# Design review of a minibinder against the Actinomycetes mini-circle protein

The target was the mini-circle protein from Actinomycetes.

Target sequence: MSTMTNTGTDTREKEVLLSALEGTRRHVLTALEGLTDEQLRQPKLPSGWHALGLVQHLTLSDERYWFRCVMGGESTDYFPEGPNAEWQVDPEEPAADVIRRYQEECRRSDELIAATSLDAPPKAPDPTWAEWNMSYPDLRSVIMHVITETAAHAGHMDATRELIDGHQWVVL

Starting binder sequence: GRRIEELTFEERQEILRQFKELLDETGNIKLVVDILSEKFDIEKDDLKELLKNNVAGMPFIIPKYRQ

All structures and binding outcomes described here were predicted computationally, not measured.

## Helix 4, the tail and the Trp132 patch

The first variant made the substitution Arg66→Leu in the binder's tail, where arginine formed a salt bridge with target Asp126. Against the starting design, it lost on predicted affinity. Leucine rested on target Thr128 instead, probably a poor exchange for the charge pair.

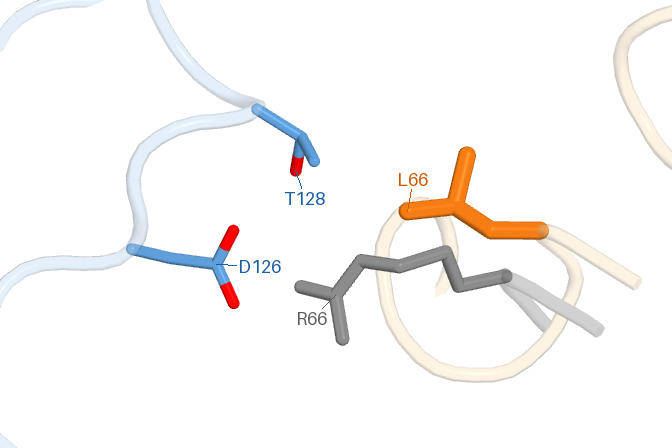
Arg66→Leu beside target Asp126 and Thr128, with the old side chain in gray, the new one in orange and target residues in blue. The close-ups each come from a single predicted structure, whose polar contacts are dashed; the text counts only contacts that most of the models share.

The next variant combined Lys52→Asn in helix 3 with Pro59→Met and Phe60→Ile in helix 4. Lysine had hydrogen-bonded to the target's Asn133 backbone, proline lay among target Trp66, Trp129, Met134, Tyr136 and His145, and phenylalanine met target Ser61, Tyr65 and Phe79. These substitutions were predicted to leave the binder less able to bind. Asparagine bonded to the target's Trp132 backbone, methionine lost Trp129, and isoleucine kept phenylalanine's partners. Rings may fit this aromatic surface better, but no substitution was isolated.

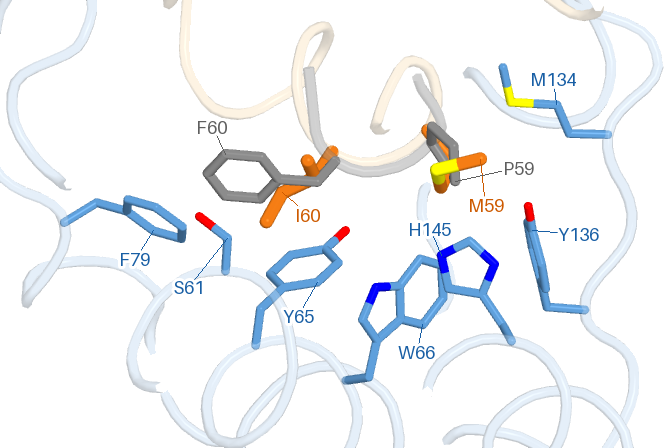
Pro59→Met and Phe60→Ile with target Tyr65, Trp66, Phe79 and Met134.

Asp24→Asn, Leu51→Phe and Ile62→Gln came together. In helix 1, aspartate touched target Pro83; leucine and isoleucine both met target Trp132, with isoleucine also reaching Met134. The combination compromised modelled affinity. Positions 24 and 51 kept their partners, but glutamine only grazed target Ser61, Phe79 and Glu86. Lost hydrophobic cover on Trp132 may have contributed.

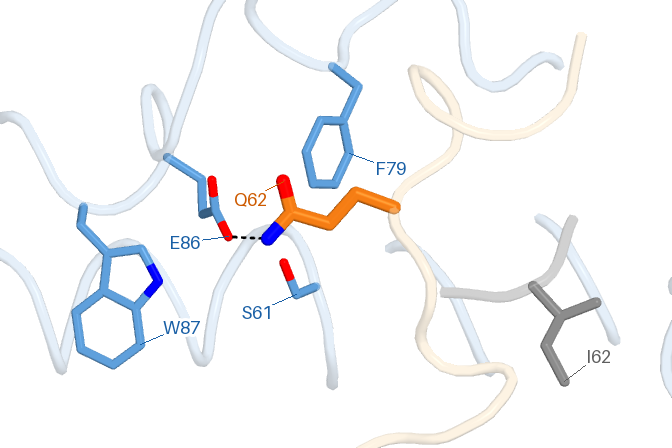
Ile62→Gln near target Ser61, Phe79, Glu86 and Trp87, with the old binder overlaid on the new pose.

Val33→Phe in helix 2 accompanied Glu49→Ser and Leu51→Met in helix 3. Valine and leucine lay against target Trp132, while glutamate brushed target Asn133. The expected effect on affinity was detrimental. The binder could not be placed reliably, so contacts offered no explanation.

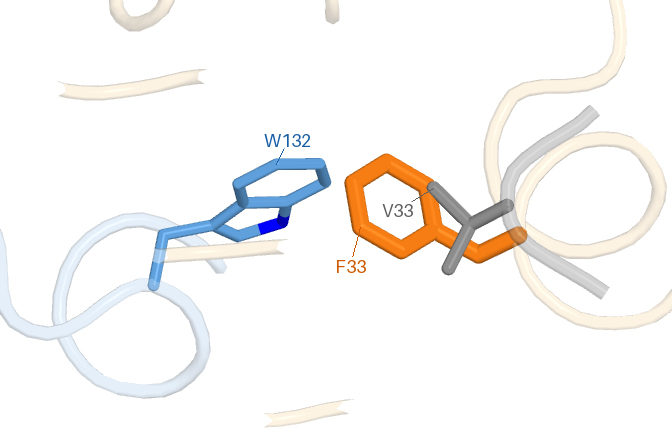
Val33→Phe with target Trp132.

Another variant joined Glu49→Ser to Lys52→Phe and Arg66→Asp. The glutamate sat near target Asn133, the lysine engaged Asn133 and Met134, and the arginine paired with Asp126. Once these substitutions were made, the predicted interaction was severely undermined. No trustworthy pose emerged, so repulsion between the new aspartate and target Asp126 remained only a possibility.

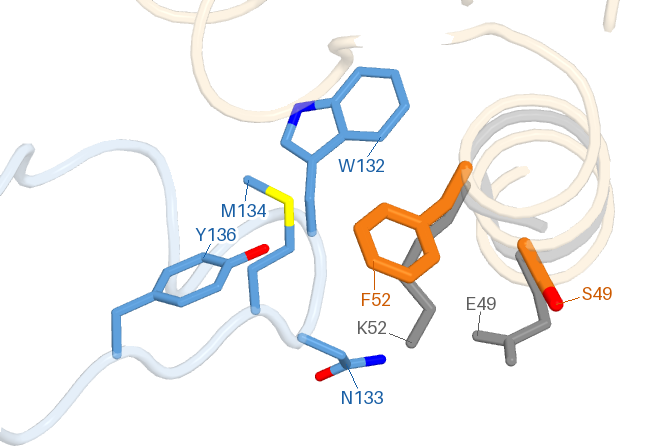
Lys52→Phe and Glu49→Ser with target Trp132, Asn133, Met134 and Tyr136.

Asp24→Glu, Lys48→Leu and Ala56→Leu altered residues that respectively touched target Pro83, leaned on Trp132 and skimmed Glu149. Against the current lead, still the starting design, this variant lost on computed affinity. Glutamate added a hydrogen bond to target Asn84, binder Leu48 retained Trp132, and binder Leu56 met target Glu149, Ala152 and His153. Helix 4 meanwhile shed contacts with target Asp126, Trp129 and Met134, suggesting that the local gains shifted its seating.

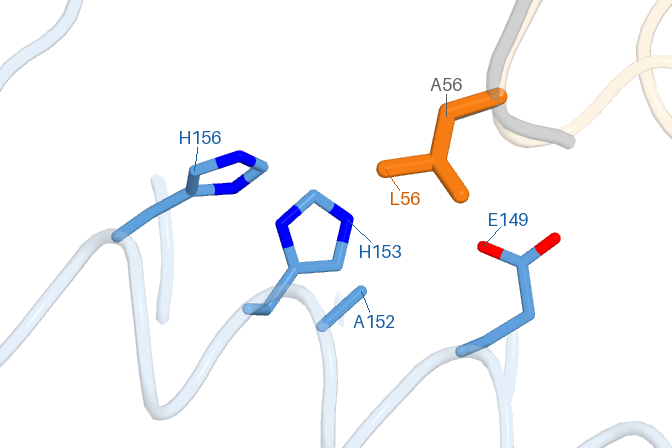
Ala56→Leu with target Glu149, Ala152, His153 and His156.

## The target loops around Phe79 and Asn133

Pro63→Ala replaced a helix 4 residue that rested on target Asp126. This substitution was predicted to leave the binder better able to bind, and the variant became the current lead. Alanine settled against target Tyr65 and Phe79, while binder Lys64 gained hydrogen bonds to the backbone of target Pro80 and Gly82. Binder Phe60 reached target Glu86, although binder Pro59 released target Trp129. Removing proline's backbone constraint plausibly let the helix end fit the Phe79 loop more closely.

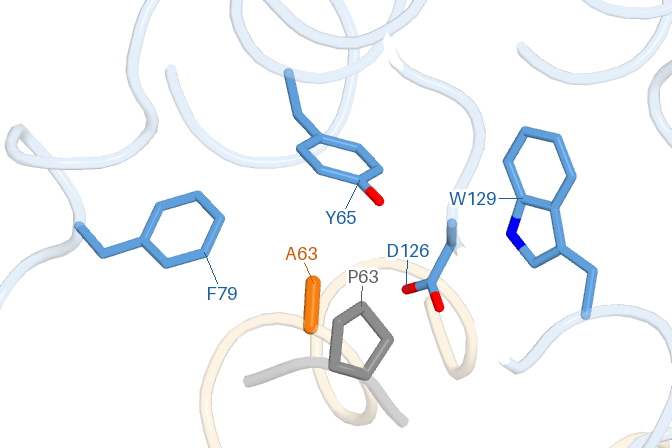
Pro63→Ala with target Tyr65, Phe79, Asp126 and Trp129.

Lys52→Val removed a side chain that bonded to the target's Asn133 backbone and lay along Met134. It spared predicted affinity but was not retained. Valine contacted target Trp132 and Met134, so nonpolar packing may have compensated for the hydrogen bond.

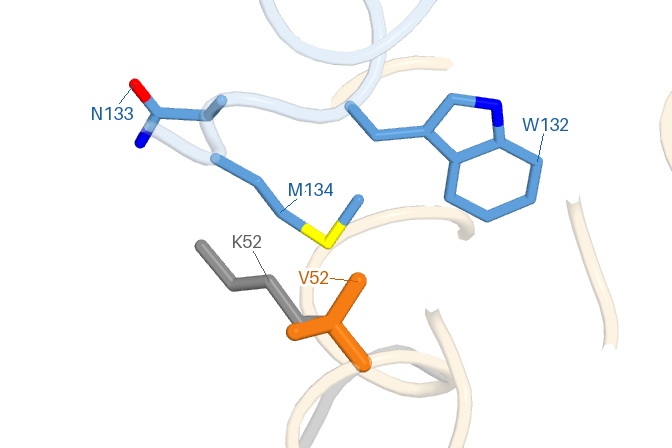
Lys52→Val with target Trp132, Asn133 and Met134.

Asp24→Asn was then tried alone, at the contact with target Pro83. No effect on affinity was expected from the model, and the current lead stood. Asparagine made the same contact, suggesting that charge mattered little here.

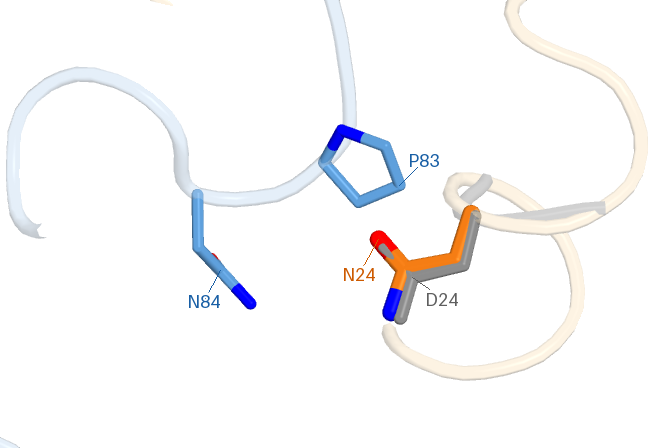
Asp24→Asn with target Pro83 and Asn84.

Tyr65→Arg changed the binder's own Tyr65, a tail residue in glancing contact with target Gly82, Pro83 and Asn84. With this substitution, the modelled interaction was greatly weakened. Arginine only skirted the same loop, while binder Asp24, Ala63 and Lys64 lost their respective contacts with target Pro83, Phe79 and Pro80. The tyrosine may have positioned its neighbours despite making little contact itself.

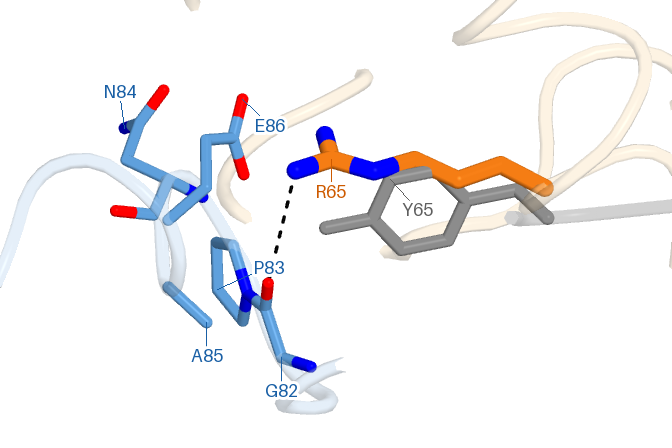
Binder Tyr65→Arg with target residues Gly82 through Glu86.

## Polar edges and the aromatic pocket

Asp24→Asn returned alongside Lys48→Arg and Ala56→Asp. Aspartate had touched target Pro83 and lysine target Trp132, while the loop alanine had no stable partner. Against the current lead, this variant won on predicted affinity, and all three substitutions were carried forward. Asparagine kept Pro83, arginine added a salt bridge to target Glu131, and the new aspartate hydrogen-bonded to target His57 and His153 despite the nearby negative charge of Glu149. Either set of new polar contacts could have helped; this variant did not separate them.

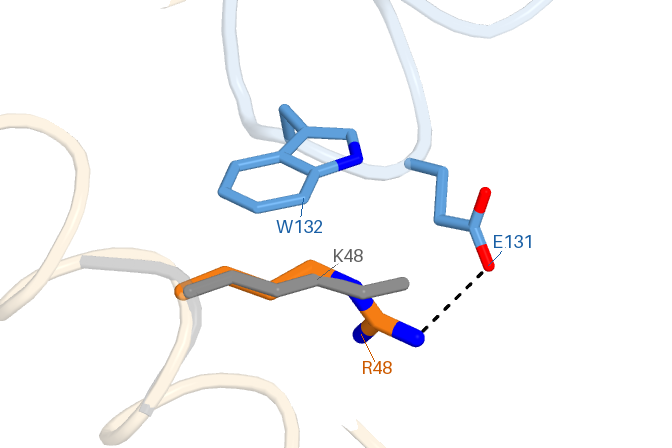
Lys48→Arg with target Glu131 and Trp132.

Ile29→Trp and Leu51→Val changed two contacts with target Trp132, while Phe60→Trp changed the ring facing target Ser61, Tyr65, Phe79 and Glu86. Together they were expected to leave the binder less able to bind. Binder Trp29 spread onto target Thr128 and Glu131, and valine kept Trp132. Binder Trp60 added target Leu60, Tyr78 and Pro80 and a hydrogen bond to Glu86. However, binder Ile62 lost target Met134 and binder Lys64 lost its Pro80 bond, so the larger rings may have displaced useful neighbours.

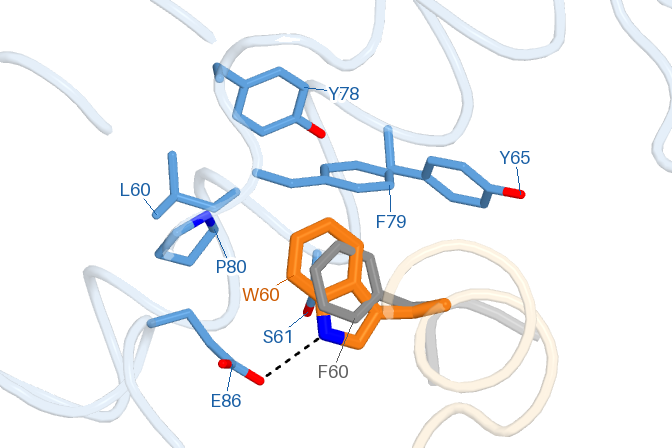
Phe60→Trp with target Leu60, Tyr65, Tyr78, Phe79 and Glu86.

Arg48→Leu, Phe60→Val and Lys64→Tyr replaced the partner of target Glu131, the pocket ring, and the lysine that held target Pro80, Gly82 and Glu86. The set compromised computed affinity. The salt bridges to Glu131 and Glu86 disappeared, as did lysine's backbone bonds. Valine fell short of Glu86, and tyrosine lay against target Thr76 and Phe79. Packing apparently could not replace the polar contacts, though the smaller pocket residue may also have mattered.

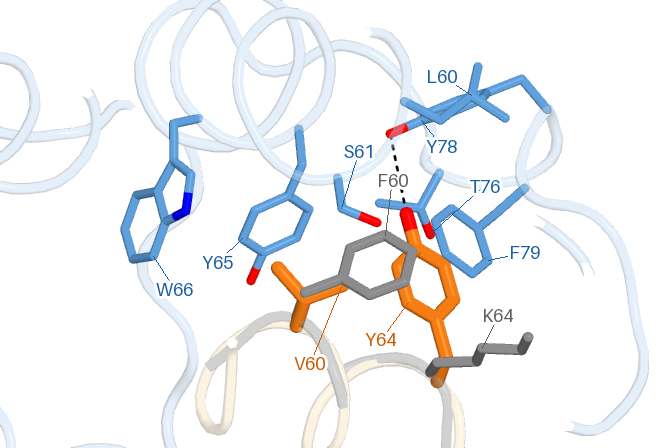
Lys64→Tyr and Phe60→Val with target Ser61, Tyr65, Thr76 and Phe79.

Arg48→Lys reverted the residue that paired with target Glu131 and leaned on Trp132. The predicted effect on affinity was negligible, and the current lead kept arginine. Lysine touched only Trp132, so the salt bridge seemed dispensable. Since Asp24→Asn had also been neutral, Ala56→Asp became the likeliest source of the earlier gain, although it was never tested alone.

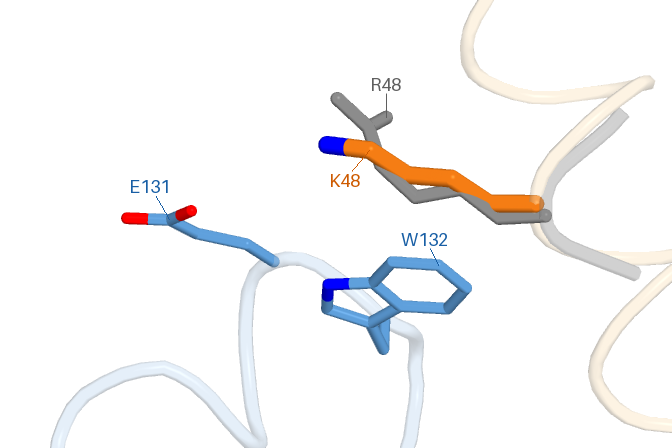
Arg48→Lys with target Glu131 and Trp132.

Ile62→Arg put a charge where helix 4 met target Trp132 and Met134. After this substitution, the modelled interaction was about as strong as in the current lead, which kept isoleucine. Arginine turned toward target Asp126, Pro127 and Thr128, forming a salt bridge with Asp126. Binder Pro59 gained backbone hydrogen bonds to target Tyr65 and Trp129, while binder Asp56 lost its histidine bonds. Gains and losses may have cancelled.

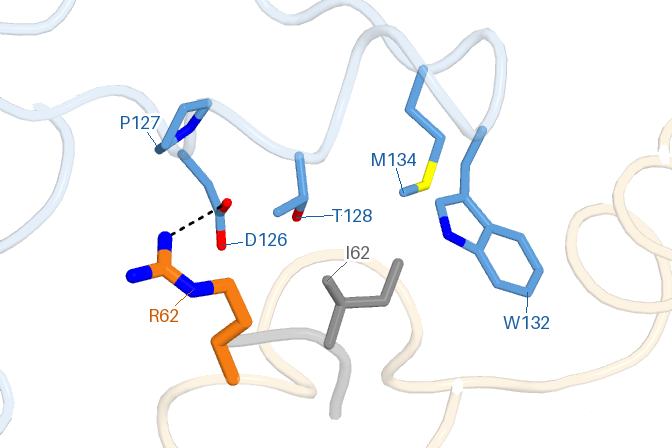
Ile62→Arg with target Asp126, Pro127, Thr128, Trp132 and Met134.

Gly57→Asn, Lys64→Gly and Arg66→Ala all fell in binder loops. Glycine had scarcely reached target Glu149, whereas lysine and arginine formed salt bridges with target Glu86 and Asp126. Against the current lead, the variant lost on predicted affinity. Residue 57 gained hydrogen bonds to target Ser61, Asp62, Trp66, His145 and Glu149, but both salt bridges vanished and binder Ala63 left target Tyr65 and Phe79. Releasing the tail probably outweighed the new network.

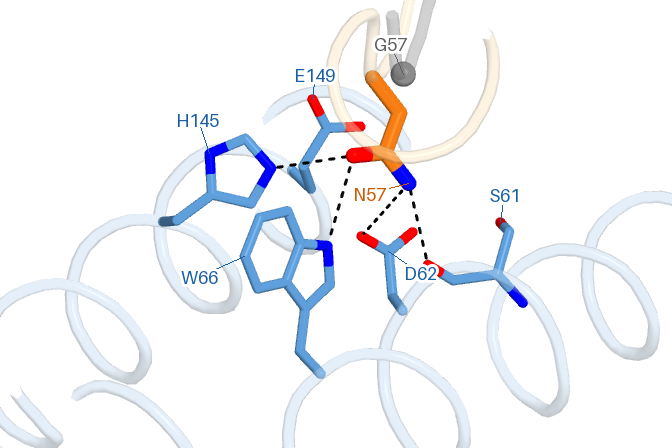
Gly57→Asn with target Ser61, Asp62, Trp66, His145 and Glu149.

Phe60→Tyr added a hydroxyl to the ring seated among target Ser61, Tyr65, Phe79 and Glu86. It was predicted to leave the binder better able to bind, and this variant became the current lead. Tyrosine preserved those contacts and hydrogen-bonded to Glu86. It likely supplied a donor for the carboxylate without the bulk of tryptophan.

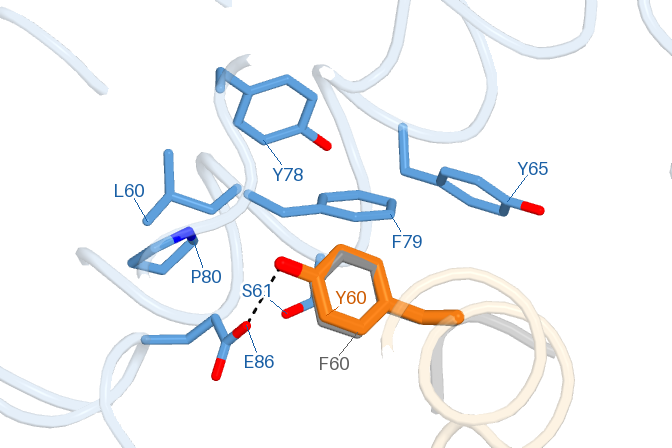
Phe60→Tyr with target Ser61, Tyr65, Phe79 and Glu86.

## The contact faces of helices 3 and 4

Glu49→Gln, Leu51→Val and Lys52→Phe reworked helix 3. Glutamate had grazed target Asn133, leucine met Trp132, and lysine engaged Met134 and the Asn133 backbone. The combination sharply compromised predicted affinity. Glutamine found no lasting partner, valine stayed on Trp132, and phenylalanine kept Met134 without the hydrogen bond. Lys52→Val had lost that bond harmlessly, so the contacts did not explain a drop this large.

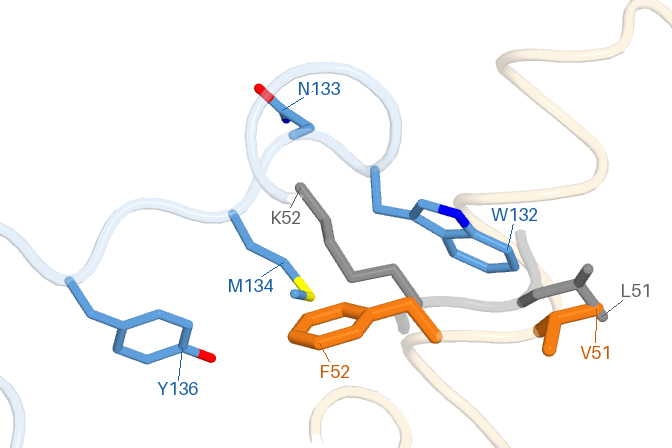
Lys52→Phe and Leu51→Val with target Trp132, Asn133, Met134 and Tyr136.

Arg48→Tyr, Ala63→Trp and Lys64→Asn were tested together. Arginine had contacted target Glu131 and Trp132, alanine target Tyr65 and Phe79, and lysine target Phe79, Pro80, Gly82 and Glu86. The computed effect on affinity was strongly detrimental. Tyrosine hydrogen-bonded to Glu131 and tryptophan added target Thr76, but asparagine only brushed Pro80 and Gly82, and binder Tyr60 lost its Glu86 bond. Dismantling the Glu86 network was a plausible cause, perhaps compounded by bulk at position 63.

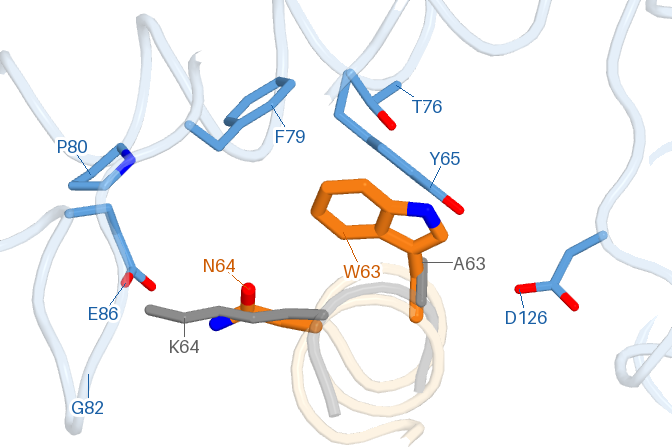
Ala63→Trp and Lys64→Asn with target Tyr65, Thr76, Phe79, Pro80, Gly82 and Glu86.

## The interface as a whole

The best design was the Phe60→Tyr variant, which also carried Asp24→Asn, Lys48→Arg, Ala56→Asp and Pro63→Ala. It was predicted to bind far better than the starting design, and its interface was modelled with confidence.

Final binder sequence: GRRIEELTFEERQEILRQFKELLNETGNIKLVVDILSEKFDIEKDDLRELLKNNVDGMPYIIAKYRQ

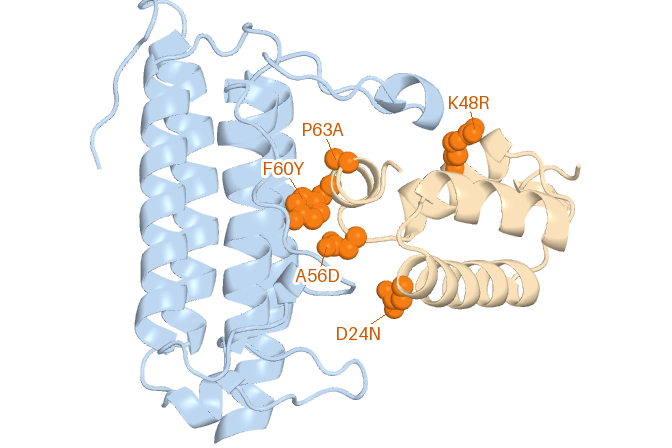
The final complex, with the target in pale blue, the binder in pale orange and side chains that differ from the start as orange spheres.

The predictions favored a binder that held two aromatic regions of the target. Around target Trp132, binder Ile29, Val33, Leu51, Met58 and Ile62 supplied medium-sized nonpolar side chains, with binder Pro59 lying against target Trp66, Met134 and Tyr136. At target Tyr65 and Phe79, the preference was for tyrosine at binder position 60 and a small, helix-compatible alanine at 63, the only gains traced to single substitutions.

The favored polar contacts joined binder Tyr60 and Lys64 to target Glu86, binder Lys64 to the neighbouring target backbone, and binder Arg66 to target Asp126. Support for binder Asp56 beside target His57 was indirect. There was more freedom at binder positions 24, 48, 52 and 62, where aspartate, lysine, valine and arginine respectively did about as well as the final residues.

The predictions argued against replacing binder Tyr65 with arginine or removing the positive charge at 66. On evidence from combined substitutions only, they also disfavored losing Lys64, changing Leu51, and placing phenylalanine at 33 or 52 or tryptophan at 29, 60 or 63. Added contacts tended to improve predicted binding only when helix 4 and the tail stayed seated on the target.